An isoleucine on a strand, with an aspartate and a glutamate nearby, marks the site considered here on a bacterial 6-hydroxymethylpterin diphosphokinase MptE-like domain-containing protein. All structures and outcomes below are model predictions, plausible but not verified by experiment.

Target sequence: MWKGGEALKKFKDIHKGERCFIVGTGPSLNKTNFSLIKDEIIFGVNTLYRGLSRFGISCDYYAISDTEVWRKHFKGILSLDTILFLSGGAAVSYGIQPDFYQPFQKSEVYLIRHLGSMWVTRCFSKDLSVGAYNGDTIIIDICLQAAYYMGFQKVYLLGCDCDYSGLHRFDGLMSENLGGGGVRGDWSKVFASYEICKRVYEEDGREIINATVGGKLEIFRREKLEDIV

Starting 90-residue minibinder: MKYTFKIEIKRSIRQGFLYIDVYVKLTPVENPENKKDKSRKLQKPIGEKVSEKQIKTLLRRVRFFLEDANADEETIEKVLKEVEEGLRKN

Co-folded model of the target and the binder:
Amino acid sequence: MWKGGEALKKFKDIHKGERCFIVGTGPSLNKTNFSLIKDEIIFGVNTLYRGLSRFGISCDYYAISDTEVWRKHFKGILSLDTILFLSGGAAVSYGIQPDFYQPFQKSEVYLIRHLGSMWVTRCFSKDLSVGAYNGDTIIIDICLQAAYYMGFQKVYLLGCDCDYSGLHRFDGLMSENLGGGGVRGDWSKVFASYEICKRVYEEDGREIINATVGGKLEIFRREKLEDIV
Amino acid sequence: MKYTFKIEIKRSIRQGFLYIDVYVKLTPVENPENKKDKSRKLQKPIGEKVSEKQIKTLLRRVRFFLEDANADEETIEKVLKEVEEGLRKN
Repeated sequence: MWKGGEALKKFKDIHKGERCFIVGTGPSLNKTNFSLIKDEIIFGVNTLYRGLSRFGISCDYYAISDTEVWRKHFKGILSLDTILFLSGGAAVSYGIQPDFYQPFQKSEVYLIRHLGSMWVTRCFSKDLSVGAYNGDTIIIDICLQAAYYMGFQKVYLLGCDCDYSGLHRFDGLMSENLGGGGVRGDWSKVFASYEICKRVYEEDGREIINATVGGKLEIFRREKLEDIV
Repeated sequence: MKYTFKIEIKRSIRQGFLYIDVYVKLTPVENPENKKDKSRKLQKPIGEKVSEKQIKTLLRRVRFFLEDANADEETIEKVLKEVEEGLRKN
């Protein structure tokens, strides 16, 4: 049983009306001018920590759910001075042995209950303290649902390529989830879930915008980063 | 809950960087033995001002500490104001 989400209630609407940038790990990050967002509110995910020094940015929020990525990268992720949201296998691994992780931990860690699959249930969590639905990408599993709860008006995506035909990530690493649809070119669960996120944001007068350089995510309106900032 | 508080901001210089250590020390008025402390560190190159993002980020983290300590809003406002003023005195 997950501990109650009462601690997550402090995040409700703390960014009402503001904008943020959610930075995935796609290869397009190598073509992204991060100097333009150094003063913006940034969510990082998964292995992005490996690029933060080179990109010249820091993350206000960080998220991870995948068990294998967590097992391989928890030391680097926990060493970040950030607010770290865990769900899925990462949350389970942390929650059953938090003392094991404490020597590595500079982050403030919050655990998010995993409520089910968004592409099956068609549900989006508007209350992070209850939990979040899995969208087959950490961008949905935590970031878009947390950003909604925090009150963000506009949410910009970077590094969300949705294209594994070449490099999978900016740092040359390949996906740890070898059974995932993306590895076989099947992004249908991710895209179905993004459609739900788009609907929920737009019904509340908010917007998700894709600032990713290239890639195959066309569900959201695109803007070039240079035109946004 | 009401607290008395002490804010200490220590600055040091090494190898072209300014290091700023912020200490927030809370003493509950009704139970003074149950003190609570938090420290935060930041750095910047000498000659640069502490950026607005650095200030906002540190103040957000201090606010979370104060809320976790169940500090009343008067205490929170006073602590955050003093921390911000101390950071801007570069």

Each variant introduces substitutions into the working design, the best binder so far, and is compared with it.

## Variant 1

With p.Arg61Tyr and p.Phe64Ile, both in the binder's first helix, the modelled interface deteriorates sharply. Arg61 forms salt bridges with target Asp81 and Glu108, while Phe64 rests against target Lys10, Phe11 and Ile83. The variant has no reliable placement, and the effects of losing the charge and the ring cannot be separated.

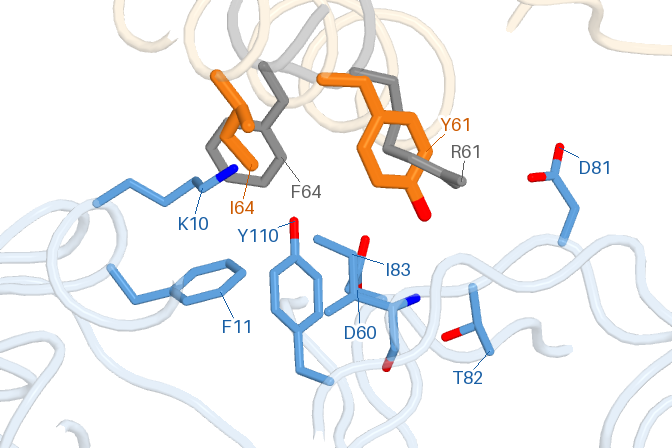
Substitutions p.Arg61Tyr and p.Phe64Ile near target Lys10, Phe11, Asp81 and Ile83, with old side chains gray, new ones orange and target residues blue. Here and below, any dashes link polar atoms that lie close in one sampled model; a bond that most other predictions lack is treated as absent in the text.

## Variant 2

On its own, p.Phe64Gln makes predicted binding much weaker. The model cannot dock this binder with confidence, suggesting that a flexible amide is a poor substitute for a flat ring against target Lys10, Phe11 and Ile83.

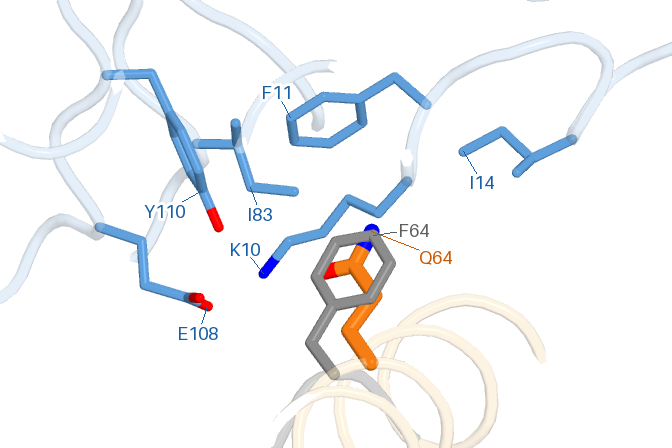
Substitution p.Phe64Gln near target Lys10, Phe11 and Ile83.

## Variant 3

The pair p.Leu42Phe and p.Lys53Asn is predicted to be beneficial and enters the working design. In the third strand, Phe42 grazes target Asp81, where leucine had no stable contact. In the helix, Asn53 hydrogen-bonds to the target Asp39 backbone, replacing lysine's packing on Asp39, backbone bond to Glu40 and salt bridge with Asp60.

The binder also shifts: Phe17 meets target Gly56, Arg40 bonds to the target Lys106 backbone, and the Gln43 backbone bonds to target Asp81, while Asp68 loses target Lys10. Neither substitution can be credited alone.

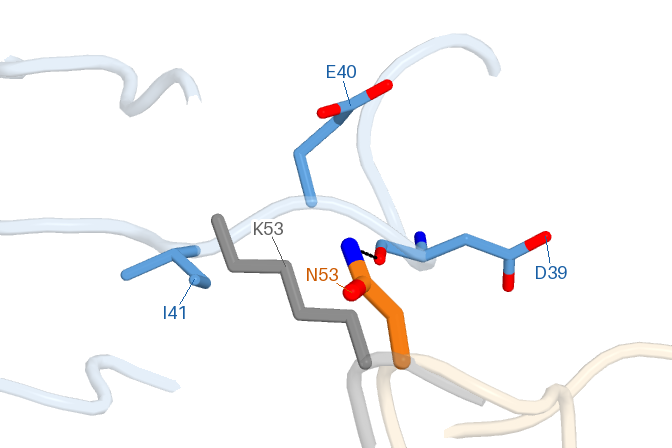
Substitution p.Lys53Asn near target Asp39, Glu40 and Ile41, with the old binder overlaid on the new pose.

## Variant 4

Predicted affinity is far lower with p.Arg61Trp, and no dependable pose emerges. Arginine lies along target Asp81, Thr82 and Ile83 and pairs with Asp81 and Glu108. Tryptophan offers bulk but no charge, probably a mismatch for these carboxylates.

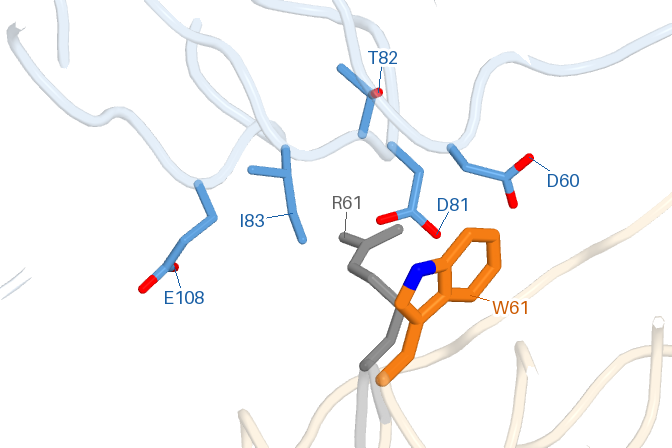
Substitution p.Arg61Trp near target Asp81, Ile83 and Glu108.

## Variant 5

The predicted effect of p.Gln54Asn is negative. Helix residue Gln54 hydrogen-bonds to the target Lys38 backbone and to Asp39, against which it also packs. Asparagine, one methylene shorter, only brushes them, so reach seems to matter. A new contact between binder Arg60 and target Ile14 does not compensate.

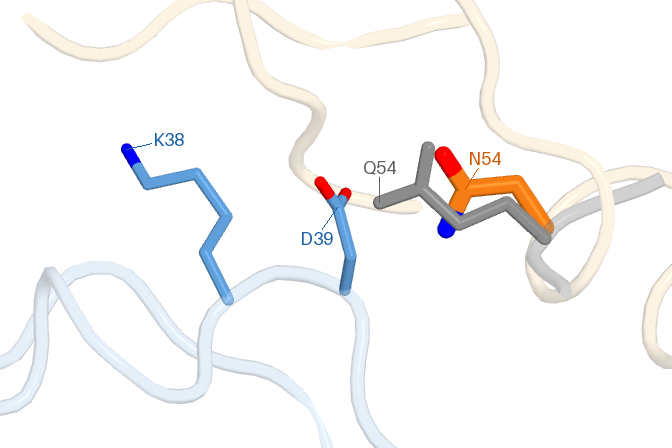
Substitution p.Gln54Asn near target Lys38 and Asp39.

## Variant 6

With p.Tyr19Trp, the modelled interface improves, and the substitution is retained. Neither ring at this second-strand position touches the target consistently, and binder Arg40 loses its salt bridge with target Asp81. The contacts do not explain the gain.

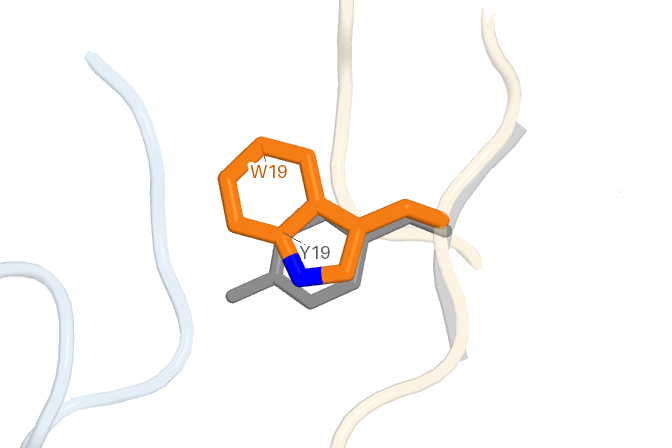
Substitution p.Tyr19Trp, with no target residue close enough to be drawn.

## Variant 7

Together, p.Arg40Asn, p.Lys44His and p.Phe64Asp are predicted to be strongly deleterious, leaving the binder's position uncertain. In the working design, strand residue Arg40 bonds to the target Lys106 backbone, and Lys44 engages target Ser58 and Asp60. Removing these positive charges may hurt, as may replacing the Phe64 ring with a carboxylate near target Glu108.

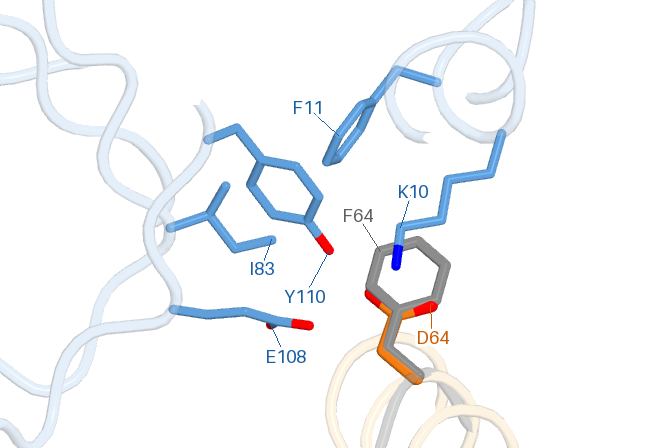
Substitution p.Phe64Asp near target Phe11, Ile83 and Glu108, with the variant overlaid on the earlier pose.

## Variant 8

The substitution p.Arg40Lys is predicted to be neutral. Lysine, also a long cationic donor, preserves the bond to the target Lys106 backbone and adds packing against Glu108. The working design keeps arginine.

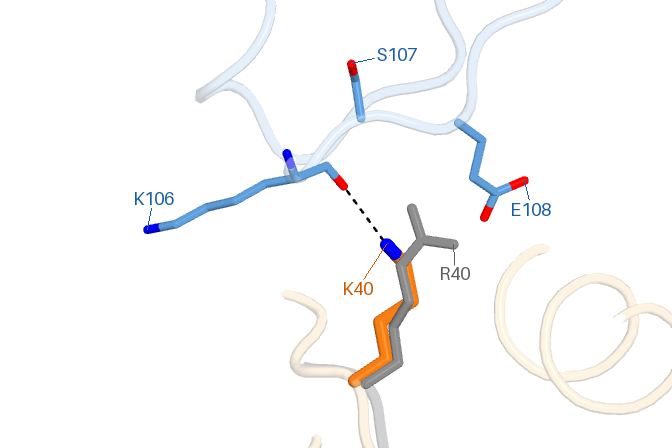
Substitution p.Arg40Lys near target Lys106 and Glu108.

## Variant 9

Predicted binding is much weaker with p.Ile46Pro, which yields no trustworthy complex. Loop residue Ile46 only skims target Lys38, so lost contact seems insufficient as an explanation. A second proline directly after binder Pro45 may distort the backbone.

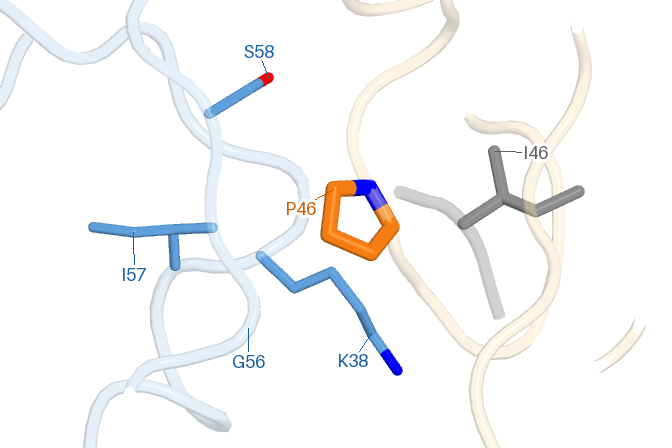
Substitution p.Ile46Pro near target Lys38 and Ser58, with the variant overlaid on the earlier pose.

## Variant 10

Combining p.Gln54Ala and p.Arg61Phe has a large negative predicted effect. Alanine cannot maintain the bond to the target Lys38 backbone. Phenylalanine packs against target Asp60, Tyr61 and Ile83 but forfeits both salt bridges. The binder's third strand also loses its contacts with target Ser58 and its backbone bond to Asp81, and new contacts, including Arg40 with target Asp81, fail to offset the losses.

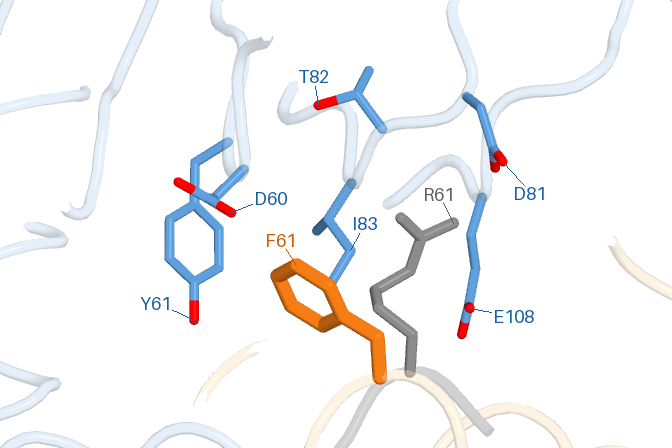
Substitution p.Arg61Phe near target Asp60, Tyr61, Asp81 and Ile83.

## Variant 11

Predicted affinity is higher with p.Gln15Asp, p.Gln43Ser and p.Arg60Gln, and all three are carried forward. Their own contacts hardly change: loop position 15 still bonds to target Ser53, the backbone at strand position 43 still bonds to target Asp81, and helix position 60 still brushes target Ile14, His15 and Tyr61. Binder Thr57 gains a hydrogen bond to target Asp60 as Lys44 loses one to target Ser58. The source of the benefit is unclear.

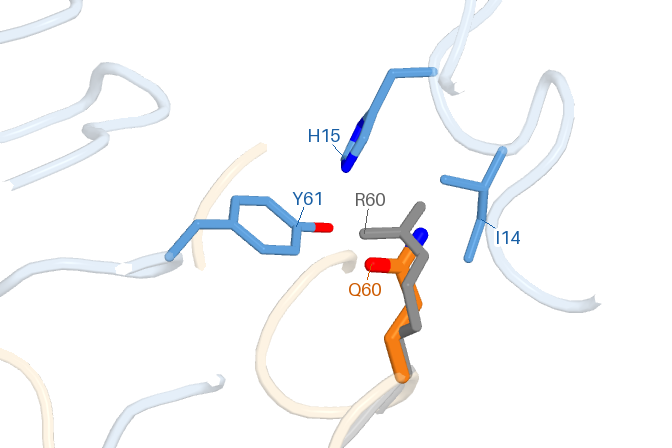
Substitution p.Arg60Gln near target Ile14, His15 and Tyr61.

## Variant 12

The modelled interface deteriorates with p.Ser51Asn. Serine in this loop packs against target Asp39, and asparagine does likewise while adding a hydrogen bond. The contacts alone therefore do not account for the decline.

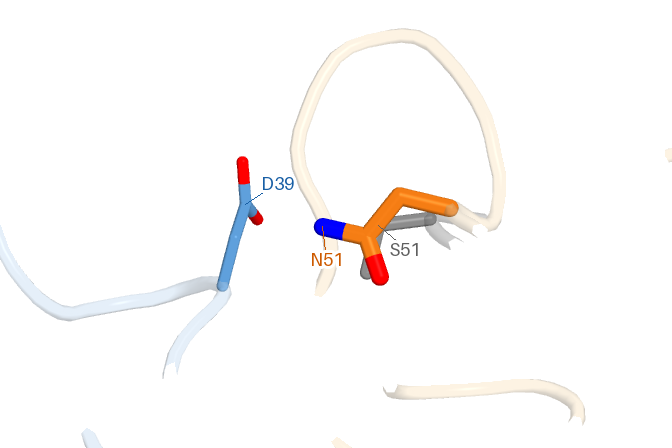
Substitution p.Ser51Asn near target Asp39.

## Variant 13

For p.Gln54Asp, predicted affinity is far lower, and the model finds no convincing arrangement. Aspartate is shorter than the glutamine that bonds to the target Lys38 backbone and lacks its donor group. Repulsion from target Asp39 may explain why it fares worse than asparagine.

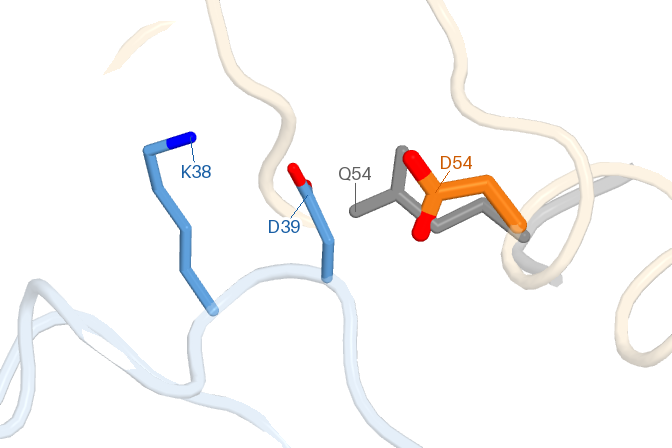
Substitution p.Gln54Asp near target Lys38 and Asp39.

## Variant 14

The substitution p.Arg61Met is predicted to be highly deleterious. Methionine preserves packing against target Thr82 and Ile83 but loses the salt bridges to Asp81 and Glu108. Although binder Arg40 regains target Asp81, position 61 appears to need its own charge.

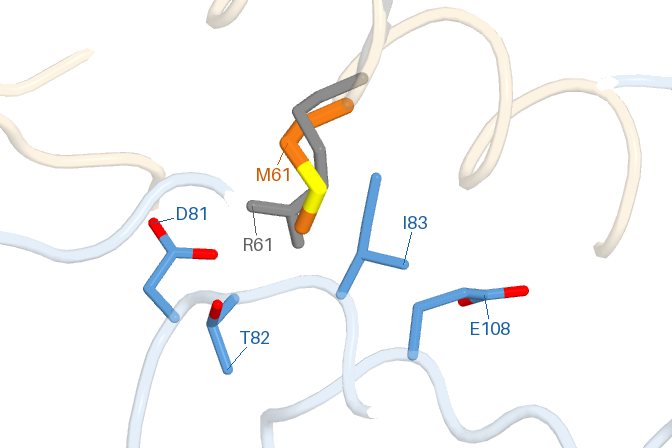
Substitution p.Arg61Met near target Asp81, Thr82, Ile83 and Glu108.

## Variant 15

With p.Lys56Arg and p.Arg61Gln, predicted binding is far weaker. At helix position 56, arginine keeps lysine's salt bridge with target Glu18 and adds a bond to His15. Gln61 makes only glancing contact with target Asp60 and Asp81, and binder Phe64 loses its packing against target Glu108. Given the earlier variants, the lost Arg61 salt bridges are the likelier cause.

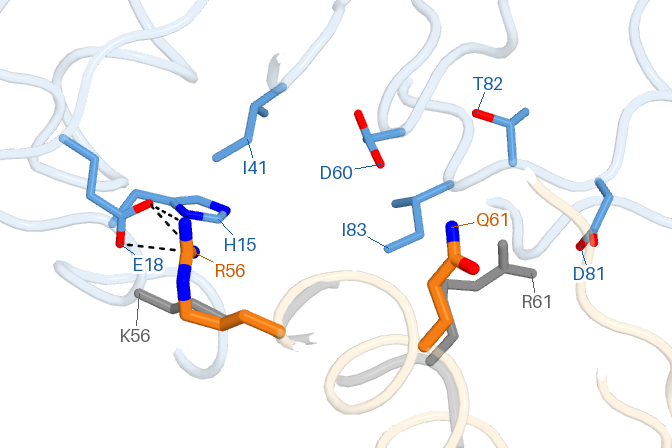
Substitutions p.Lys56Arg and p.Arg61Gln near target His15, Glu18, Asp60 and Asp81.

## Variant 16

The predicted effect of p.Lys44Asn, p.Asn53Tyr and p.Asp68Gln is strongly negative, with no credible pose. They remove charges that pair binder Lys44 with target Asp60 and binder Asp68 with target Lys3, and put a large ring where Asn53 bonds to the target Asp39 backbone. Any relief of repulsion between Asp68 and target Glu108 is apparently outweighed, but individual effects are unresolved.

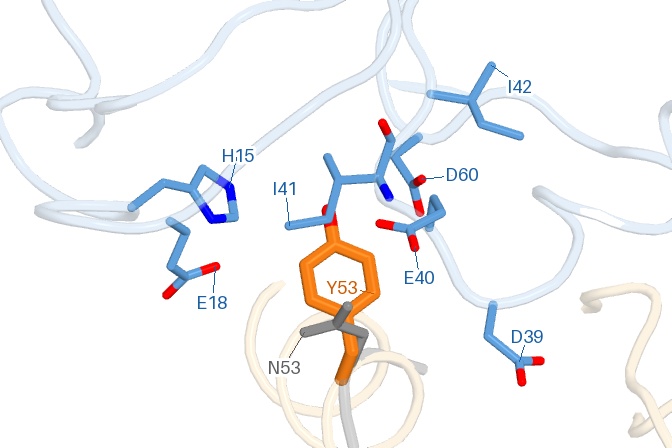
Substitution p.Asn53Tyr near target Asp39, Glu40 and Ile41, with the variant overlaid on the earlier pose.

## Variant 17

With p.Phe64His, predicted binding is stronger, and histidine joins the working design. It gives up phenylalanine's contact with target Ile83, but keeps the packing against Lys10, Phe11 and Glu108 and adds a hydrogen bond to Glu108. A polar ring may thus supply both the flat face that glutamine lacks and a donor that phenylalanine lacks.

Elsewhere, binder Gln60 now packs against target Ile83, Lys56 against target His15, and Glu67 pairs with target Lys10. Binder Arg61 loses its packing against target Asp81, and Asp68 no longer lies close to target Glu108.

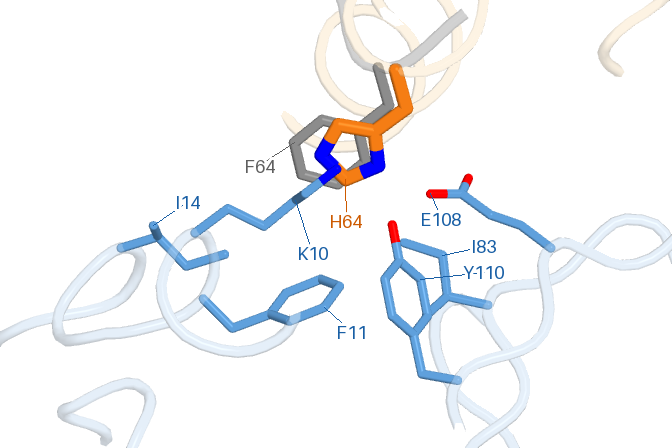
Substitution p.Phe64His near target Lys10, Phe11, Ile83 and Glu108.

## Resulting design and target preferences

Variant 17 is the best overall, with a confidently modelled interface and much higher predicted affinity than the starting binder. It carries p.Gln15Asp, p.Tyr19Trp, p.Leu42Phe, p.Gln43Ser, p.Lys53Asn, p.Arg60Gln and p.Phe64His.

Final sequence: MKYTFKIEIKRSIRDGFLWIDVYVKLTPVENPENKKDKSRKFSKPIGEKVSENQIKTLLQRVRHFLEDANADEETIEKVLKEVEEGLRKN

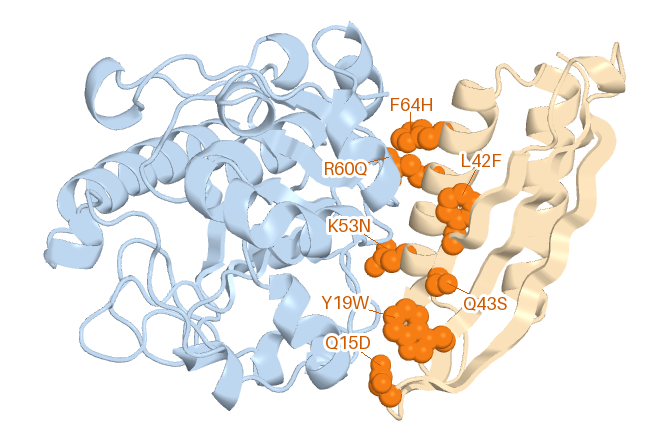
The final complex, with the target pale blue, the binder pale orange and side chains that differ from the start shown as orange spheres.

The predictions favor an interface carried by three binder helix positions. Position 61 calls for arginine, bridging target Asp81 and Glu108 while lying against Thr82 and Ile83. Position 64 calls for a ring against target Lys10 and Phe11, preferably histidine, which also bonds to Glu108. Position 54 calls for glutamine, long enough to reach the target Lys38 backbone.

The favored supporting residues are arginine or lysine at binder position 40 and serine at 51. Lys44, Asn53 and Lys56 also hold polar contacts, though they are tested only in combinations. The predictions argue against uncharged replacements at 61, glutamine at 64, shorter or acidic residues at 54, asparagine at 51 and proline at 46.